Nanobody variants against a fungal methyltransferase DNA-binding domain protein

A phenylalanine, flanked by a tryptophan and a proline, sits in a loop near the C-terminal end of the target sequence. The target is a methylated-DNA-[protein]-cysteine S-methyltransferase DNA binding domain-containing protein from Pezizomycotina, and the binder is a nanobody of 118 residues. All structures and binding outcomes here are computed, not measured.

Target sequence: MPRTDEAEWWFNAVYEAVREIPPGCVTSYGHIALLLGYPKRPRQVGVCLKHLPAEEGEDFFHSGNVPWQRVVNSKGMVSHRGPGSAERQAEALRAEGVEVQSDSMGEFYVDVARYGWFPDRLPSEVLEEDAEEEEEV

Starting nanobody: EVQLLESGGGEVQPGGSLRLSCAASGFTISDYPTHWYRQAPGKQREWVSTININGVIFYAESVKGRFTISRDNAKNTLYLQMSSLRAEDTAVYYCARASSGPSNYNVWGQGTLVTVKP

In silico complex, binder last:
């Protein structure tokens, strides 16, 4: 089944928001959902990242231009999005100078107090004028 | 009360240098990742540079090699040393503190204008 217009909007909005995360920082699925105005949809952010196409295809958004590695859960745990994905995410974060710890169970963690990025709005959505007035309108 | 106050903006010729300062109050600057952003007239606010808690530094490709971010913990101040300035660097520059958790928000300064005139 092809995606609906709303579903396509959501995928694109998530990928654009993820592209705004600075290198060397992480945020959470829930915070991306919050920034997009749907704070109760963190799982639906995860769906977008799980389905992010590989770079070799013809898709506009792909693993080469969306920094998927910069999204962890609210406790800093790296998600399992498919076989070997958590290890690849840990390696990608370490390449950005982010410390990634592992435990005896093979789970990977990032200290979000040290590496977190949790703005109240996407920087691209801030106008030259007062951003607080924009939200009220 | 948490505040950021930028200063050091002004007019310079192409190729010139400026140092921007961002004085922090109400929090310890080394406890958070801190950032510089800029916003040119009619454009979206864009990321310029980050220094995180452990001192690892990142730059936007457009400023790499020309700008240097640093902080002085004793003065609780973030800096952006800009050199080899170009017309496209004309913007209001903002410092920002990234929040340390999902219930927090970024704190922005009011901005300082940098104008690179021909």
């Amino acid at each position: 089944m092809p995606r609906t217009d709303e579903a396509e909007w959501w995928f694109n909005a998530v990928y654009e928001a993820v592209r705004e995360i600075p290198p060397g920082c992480v945020t959470s699925y829930g915070h991306i959902a919050l920034l997009l105005g749907y704070p109760k949809r963190p799982r639906q952010v995860g769906v977008c990242l799980k389905h992010l196409p590989a770079e070799e295809g013809e898709d506009f958004f792909h693993s080469g231009n969306v920094p998927w590695q910069r999204v962890v859960n609210s406790k800093g745990m790296v998600s399992h999005r498919g076989p070997g994905s958590a290890e690849r995410q840990a390696e990608a974060l370490r390449a950005e100078g982010v410390e990634v710890q592992s435990d005896s169970m093979g789970e990977f963690y990032v200290d979000v107090a040290r590496y977190g990025w949790f703005p109240d709005r996407l920087p691209s959505e801030v106008l030259e004028e007062d951003a607080e007035e924009e939200e009220e309108v | 009360e948490v505040q950021l106050l930028e200063s050091g903006g002004g007019e310079v010729q192409p190729g010139g240098s400026l140092r921007l300062s961002c004085a922090a109050s109400g929090f310890t600057i080394s406890d958070y990742p801190t950032h510089w952003y800029r916003q040119a007239p009619g454009k979206q606010r864009e990321w310029v540079s980050t220094i995180n808690i452990n001192g690892v530094i990142f730059y936007a490709e457009s400023v790499k090699g020309r700008f240097t971010i640093s902080r002085d913990n004793a003065k609780n101040t973030l800096y952006l040393q800009m050199s080899s300035l170009r017309a496209e660097d004309t913007a209001v520059y903002y410092c920002a503190r990234a929040s340390s958790g999902p219930s927090n928000y970024n704190v922005w300064g009011q901005g300082t204008l940098v104008t690179v005139k021909p």

Numbering runs sequentially along each chain and follows no antibody scheme. In the starting model, the binder's CDR3 lies along the loop that carries that phenylalanine, target Phe118. CDR1 and CDR2 meet the target's helical Arg114 and Tyr115 and its loop around Pro23, while framework residues reach from target Pro123 to Glu128.

S99M is predicted to bind far more loosely than the running best, which is the starting design. Binder Ser99, in CDR3, rests against target Phe118, and with methionine there the nanobody cannot be placed reliably. Methionine often suits an aromatic neighbour, so the trouble may be a lack of room for its length.

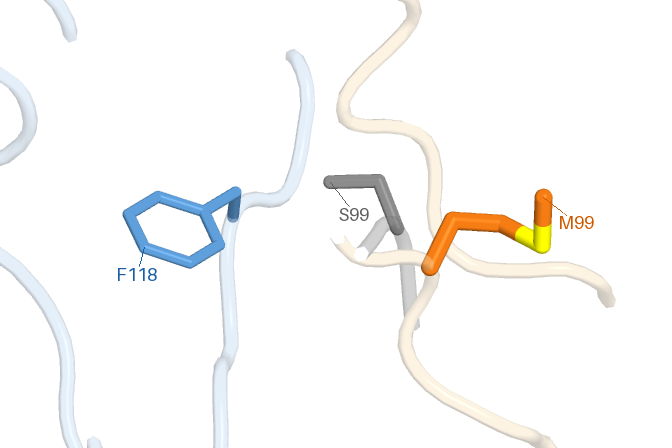
S99M beside target Phe118, with the old side chain in gray, the new one in orange and the target's residues in blue. Each close-up shows one of several predicted models, with close polar atoms joined by dashes; a bond that most other predictions lack is treated as absent in the text.

F58V is expected to lower affinity sharply. Binder Phe58, in CDR2, lies against target Pro23, Gly24 and Glu96, and rings stack well on proline. Valine replaces that ring with a short side chain branched next to the backbone, but the resulting complex is too uncertain to show what goes amiss.

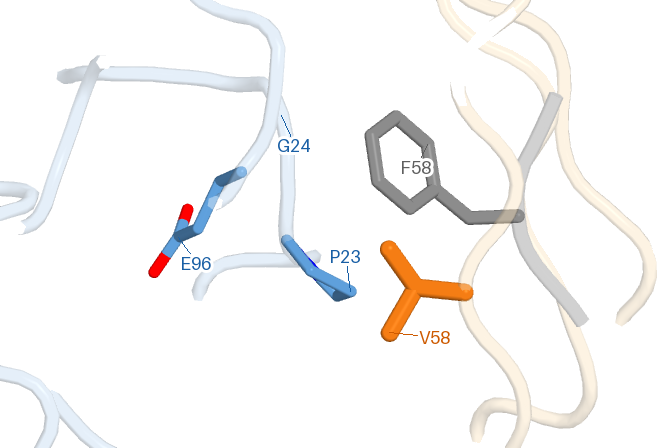
F58V with target Pro23, Gly24 and Glu96.

S100L gives a worse predicted binder. Ser100 in CDR3 only grazes target Val112, Ala113 and Phe118, and leucine still only brushes Ala113 and Phe118. The added hydrophobic bulk seems to find no pocket to fill. A new hydrogen bond from binder Asn52 to the backbone of target Glu96 does not rescue the variant.

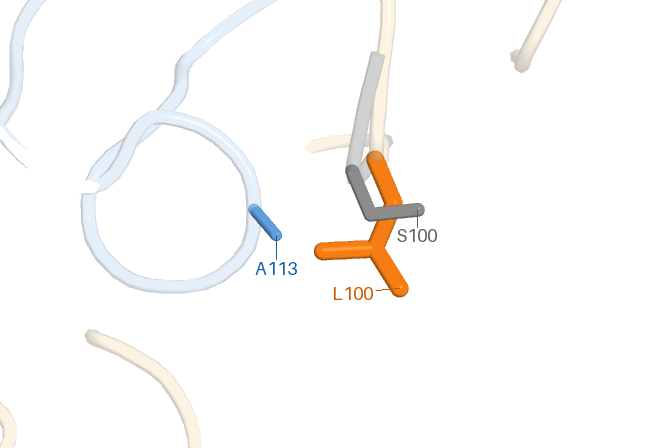
S100L next to target Ala113.

F58Y is modelled as much looser than the running best. Tyrosine adds just a hydroxyl to the ring that meets target Pro23, Gly24 and Glu96, yet no dependable binding mode emerges. Perhaps the tip of the ring has no space, or no partner, for a polar group.

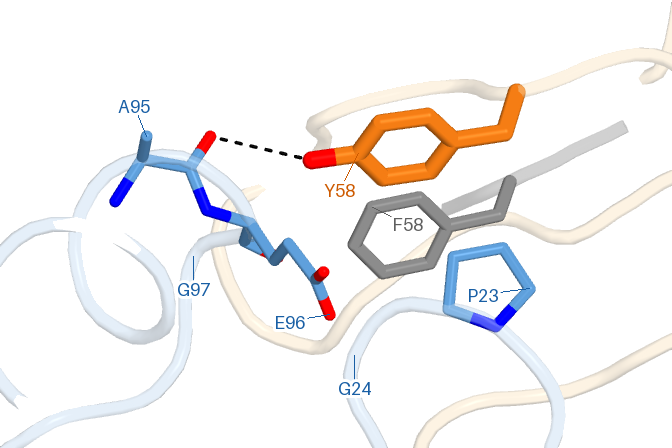
F58Y among target Pro23, Gly24, Ala95, Glu96 and Gly97.

N54G is expected to lower affinity for the target. Binder Asn54, in CDR2, hydrogen-bonds to target Tyr115, whereas glycine keeps no lasting contact. The cost plausibly comes from giving up an interaction with nothing in its place, and glycine may also make the loop floppier.

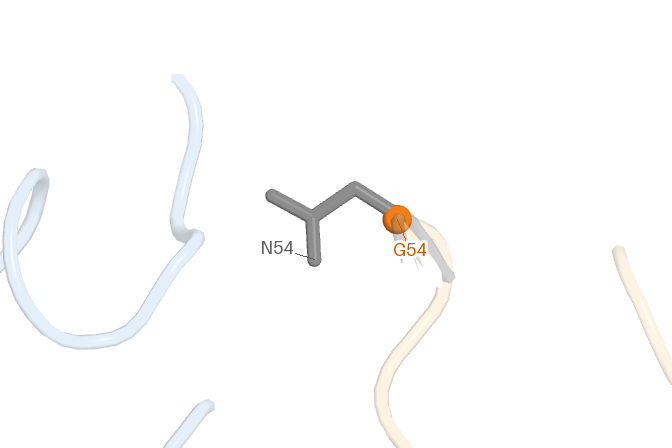
N54G, with the old binder laid onto the new pose and no target residue near enough to draw.

I53Q makes for a worse binder in the prediction. Ile53 in CDR2 leans on target Arg114. Glutamine keeps that contact, reaches target Tyr115 and hydrogen-bonds to the Arg114 backbone, so the contacts alone do not explain the loss. One possibility is that stripping water from the amide costs more than the bond returns.

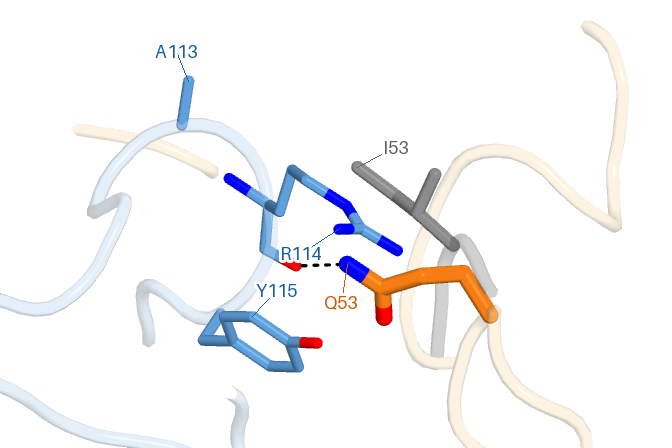
I53Q with target Ala113, Arg114 and Tyr115.

T50F is computed to bind far more weakly than the running best. Binder Thr50, in CDR2, makes only glancing contact with target Pro22 and Cys25, and with phenylalanine the model settles on no trustworthy arrangement. A light contact need not mean there is a cavity big enough for a ring.

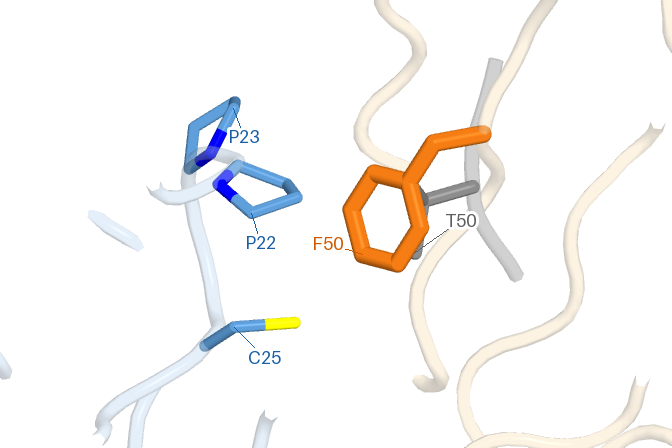
T50F near target Pro22, Pro23 and Cys25.

N104S is expected to reduce affinity. Asn104 in CDR3 just brushes target Phe118, and the shorter serine has no stable contact with the target. So faint a contact explains little, and an effect on the shape of CDR3 is also possible.

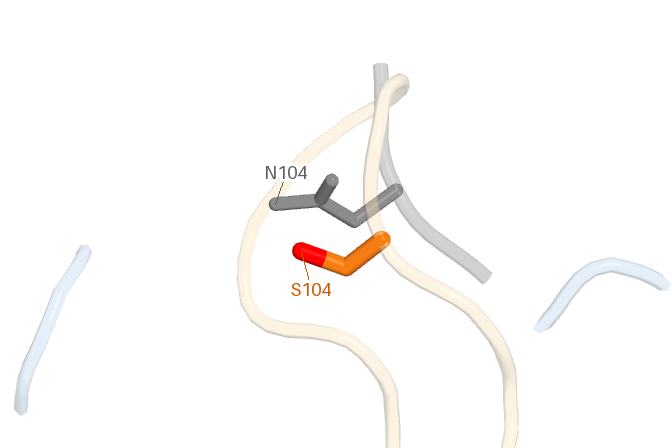
N104S, with no target residue close enough to be shown.

P33L yields a far worse predicted binder. Pro33 in CDR1 sits against target Arg114, and the leucine variant has no convincing docked position. Proline is compact and restrains the backbone, so leucine could be crowding the interface, relaxing the loop, or both.

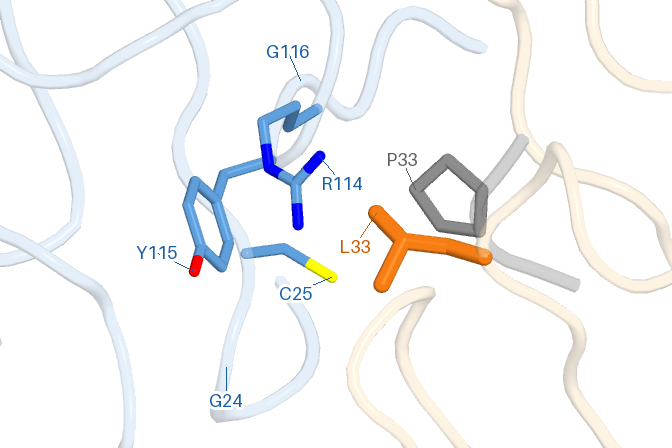
P33L with target Gly24, Cys25, Arg114, Tyr115 and Gly116.

T50W is predicted to be far looser than the running best, still the starting design. Where binder Thr50 skims target Pro22 and Cys25, tryptophan leaves the placement of the nanobody in doubt. Taken with phenylalanine, this suggests a position too cramped for a large aromatic.

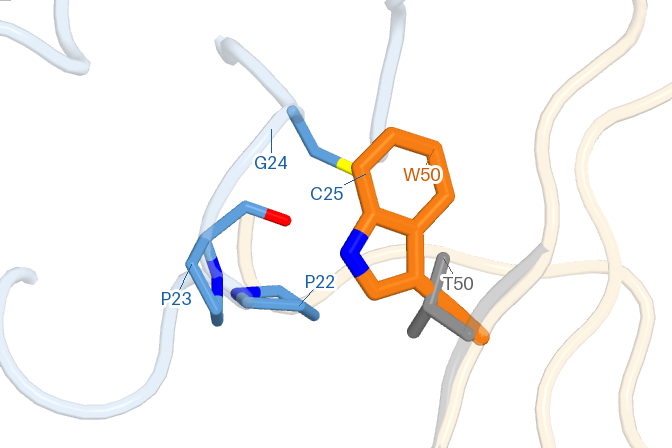
T50W laid onto the earlier design's pose, with target Pro22, Pro23, Gly24 and Cys25.

S100G is expected to raise affinity greatly, and the variant becomes the running best. Binder Ser100 lightly touches target Val112, Ala113 and Phe118, and glycine keeps only the faint contacts with Val112 and Ala113, so no new contact accounts for the gain. With leucine worse than serine and glycine much better, the likely reading is that a side chain gets in the way, or that CDR3 benefits from backbone angles that glycine adopts most easily.

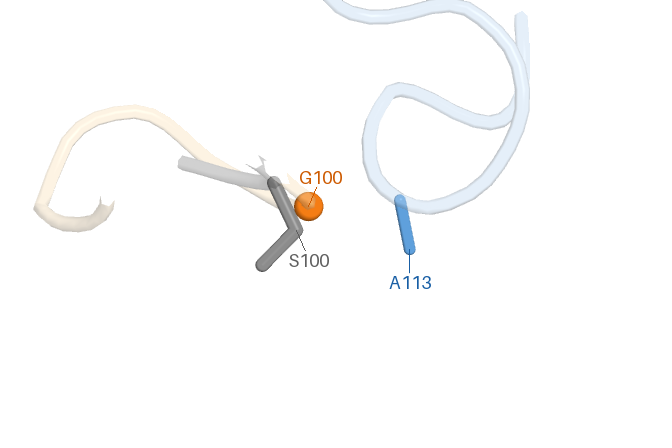
S100G beside target Ala113.

I53V+N54L gives a better predicted binder, and both edits are carried forward along with Gly100. Binder Ile53 rests on target Arg114, and valine meets Tyr115 as well. Binder Asn54, which in the running best hydrogen-bonds to target Tyr115 and the Gly97 backbone, gives way to a leucine lying against target Glu99. Elsewhere, binder Pro33 picks up target Tyr115, and hydrogen bonds form from binder Asn52 to the target's Gly97 backbone and from binder Asn106 to target Asp120.

Unlike glutamine, valine keeps position 53 nonpolar, and unlike glycine, leucine at 54 offers packing in exchange for the lost bonds. Either could help CDR2 settle, but the edits come together and neither can take the credit alone.

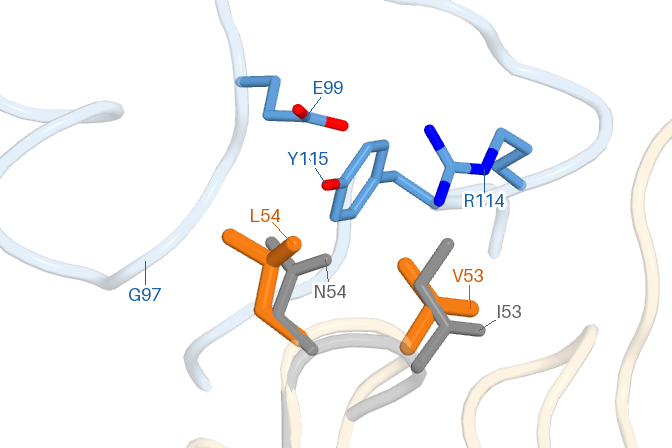
I53V+N54L with target Gly97, Glu99, Arg114 and Tyr115.

A98L is modelled as tighter than the running best, and the edit is kept. Ala98 in CDR3 by now holds target Phe118 through a hydrogen bond between the backbones. Leucine preserves it and lays its side chain against target Trp117 and Pro119, while binder Asn106 gains a bond to the Phe118 backbone. Covering those nonpolar rings without disturbing the backbone pairing is the probable benefit.

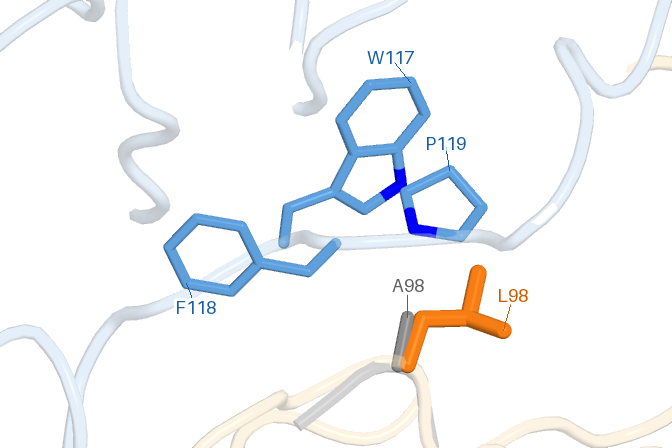
A98L with target Trp117, Phe118 and Pro119.

N106S is expected to leave affinity about where it is, so asparagine stays. Asn106 in CDR3 hydrogen-bonds to target Asp120 and the Phe118 backbone. Serine lets go of Phe118 and sits against Asp120, bonding to both its side chain and its backbone, and binder Ser99 comes to rest on target Gly116. It looks like an even trade of polar contacts.

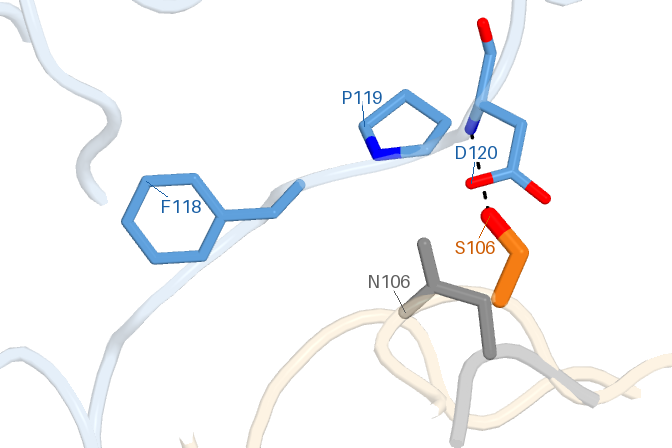
N106S with target Phe118, Pro119 and Asp120.

F58A brings no real change in predicted binding, and phenylalanine is retained. Alanine in the binder keeps target Pro23 but loses Gly24 and Glu96. Meanwhile binder Asn52 bonds to the backbone of target Gly24 and binder Ser99 meets target Gly116, which may compensate. The ring thus appears dispensable here, so its loss alone is a doubtful explanation for F58V. Valine and tyrosine may bring problems of their own, or the starting design that received them may be less forgiving.

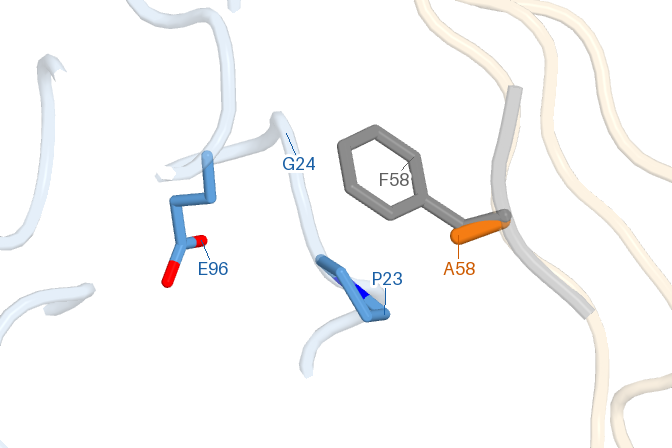
F58A with target Pro23, Gly24 and Glu96.

The best design overall is I53V+N54L+A98L+S100G. It is predicted to bind far better than the start, and its interface is modelled with confidence.

Final nanobody: EVQLLESGGGEVQPGGSLRLSCAASGFTISDYPTHWYRQAPGKQREWVSTINVLGVIFYAESVKGRFTISRDNAKNTLYLQMSSLRAEDTAVYYCARLSGGPSNYNVWGQGTLVTVKP

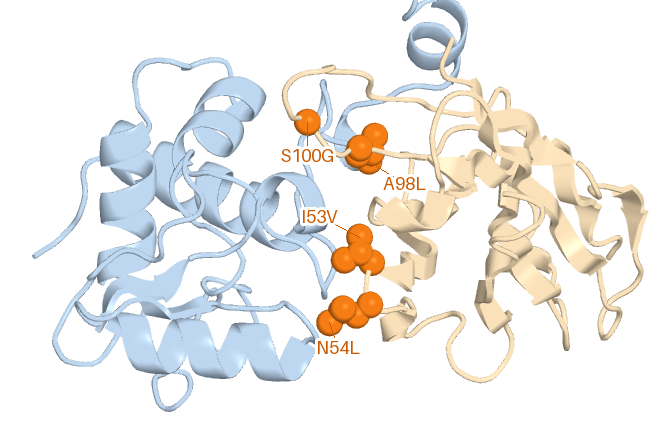
The whole final complex, with the target in pale blue, the binder in pale orange and the side chains that differ from the start as orange spheres.

Against this target, the predictions favor a CDR3 that follows the loop from target Gly116 to Asp120 closely. That means leucine at binder position 98 to cover target Trp117 and Pro119 while its backbone pairs with Phe118, a small serine at 99 bonding to the Gly116 backbone, and glycine at 100. Binder position 106 does about equally well with asparagine or serine facing target Asp120, whereas 104 prefers asparagine. Over target Arg114 and Tyr115 they favor the binder's compact, nonpolar Pro33 and Val53, the latter tested only together with Leu54, which lies on target Glu99.

The rest of the modelled interface rests largely on positions that were never varied. Binder His35 and Trp47 cover target Pro22, binder Asn52 bonds to the backbone of target Gly97, and binder Tyr37 bonds to target Trp117. Framework Gln39, Gly42, Gln44 and Arg45 hold the target stretch from Pro123 to Glu128.

In the binder, the predictions disfavor aromatics at 50, larger side chains at 33, 99 and 100, glutamine at 53 and glycine at 54. At 58, facing target Pro23, they accept phenylalanine, or alanine in the improved design, while valine and tyrosine fare badly in the starting one. Added bulk is most clearly favored where nonpolar target surface is there to receive it.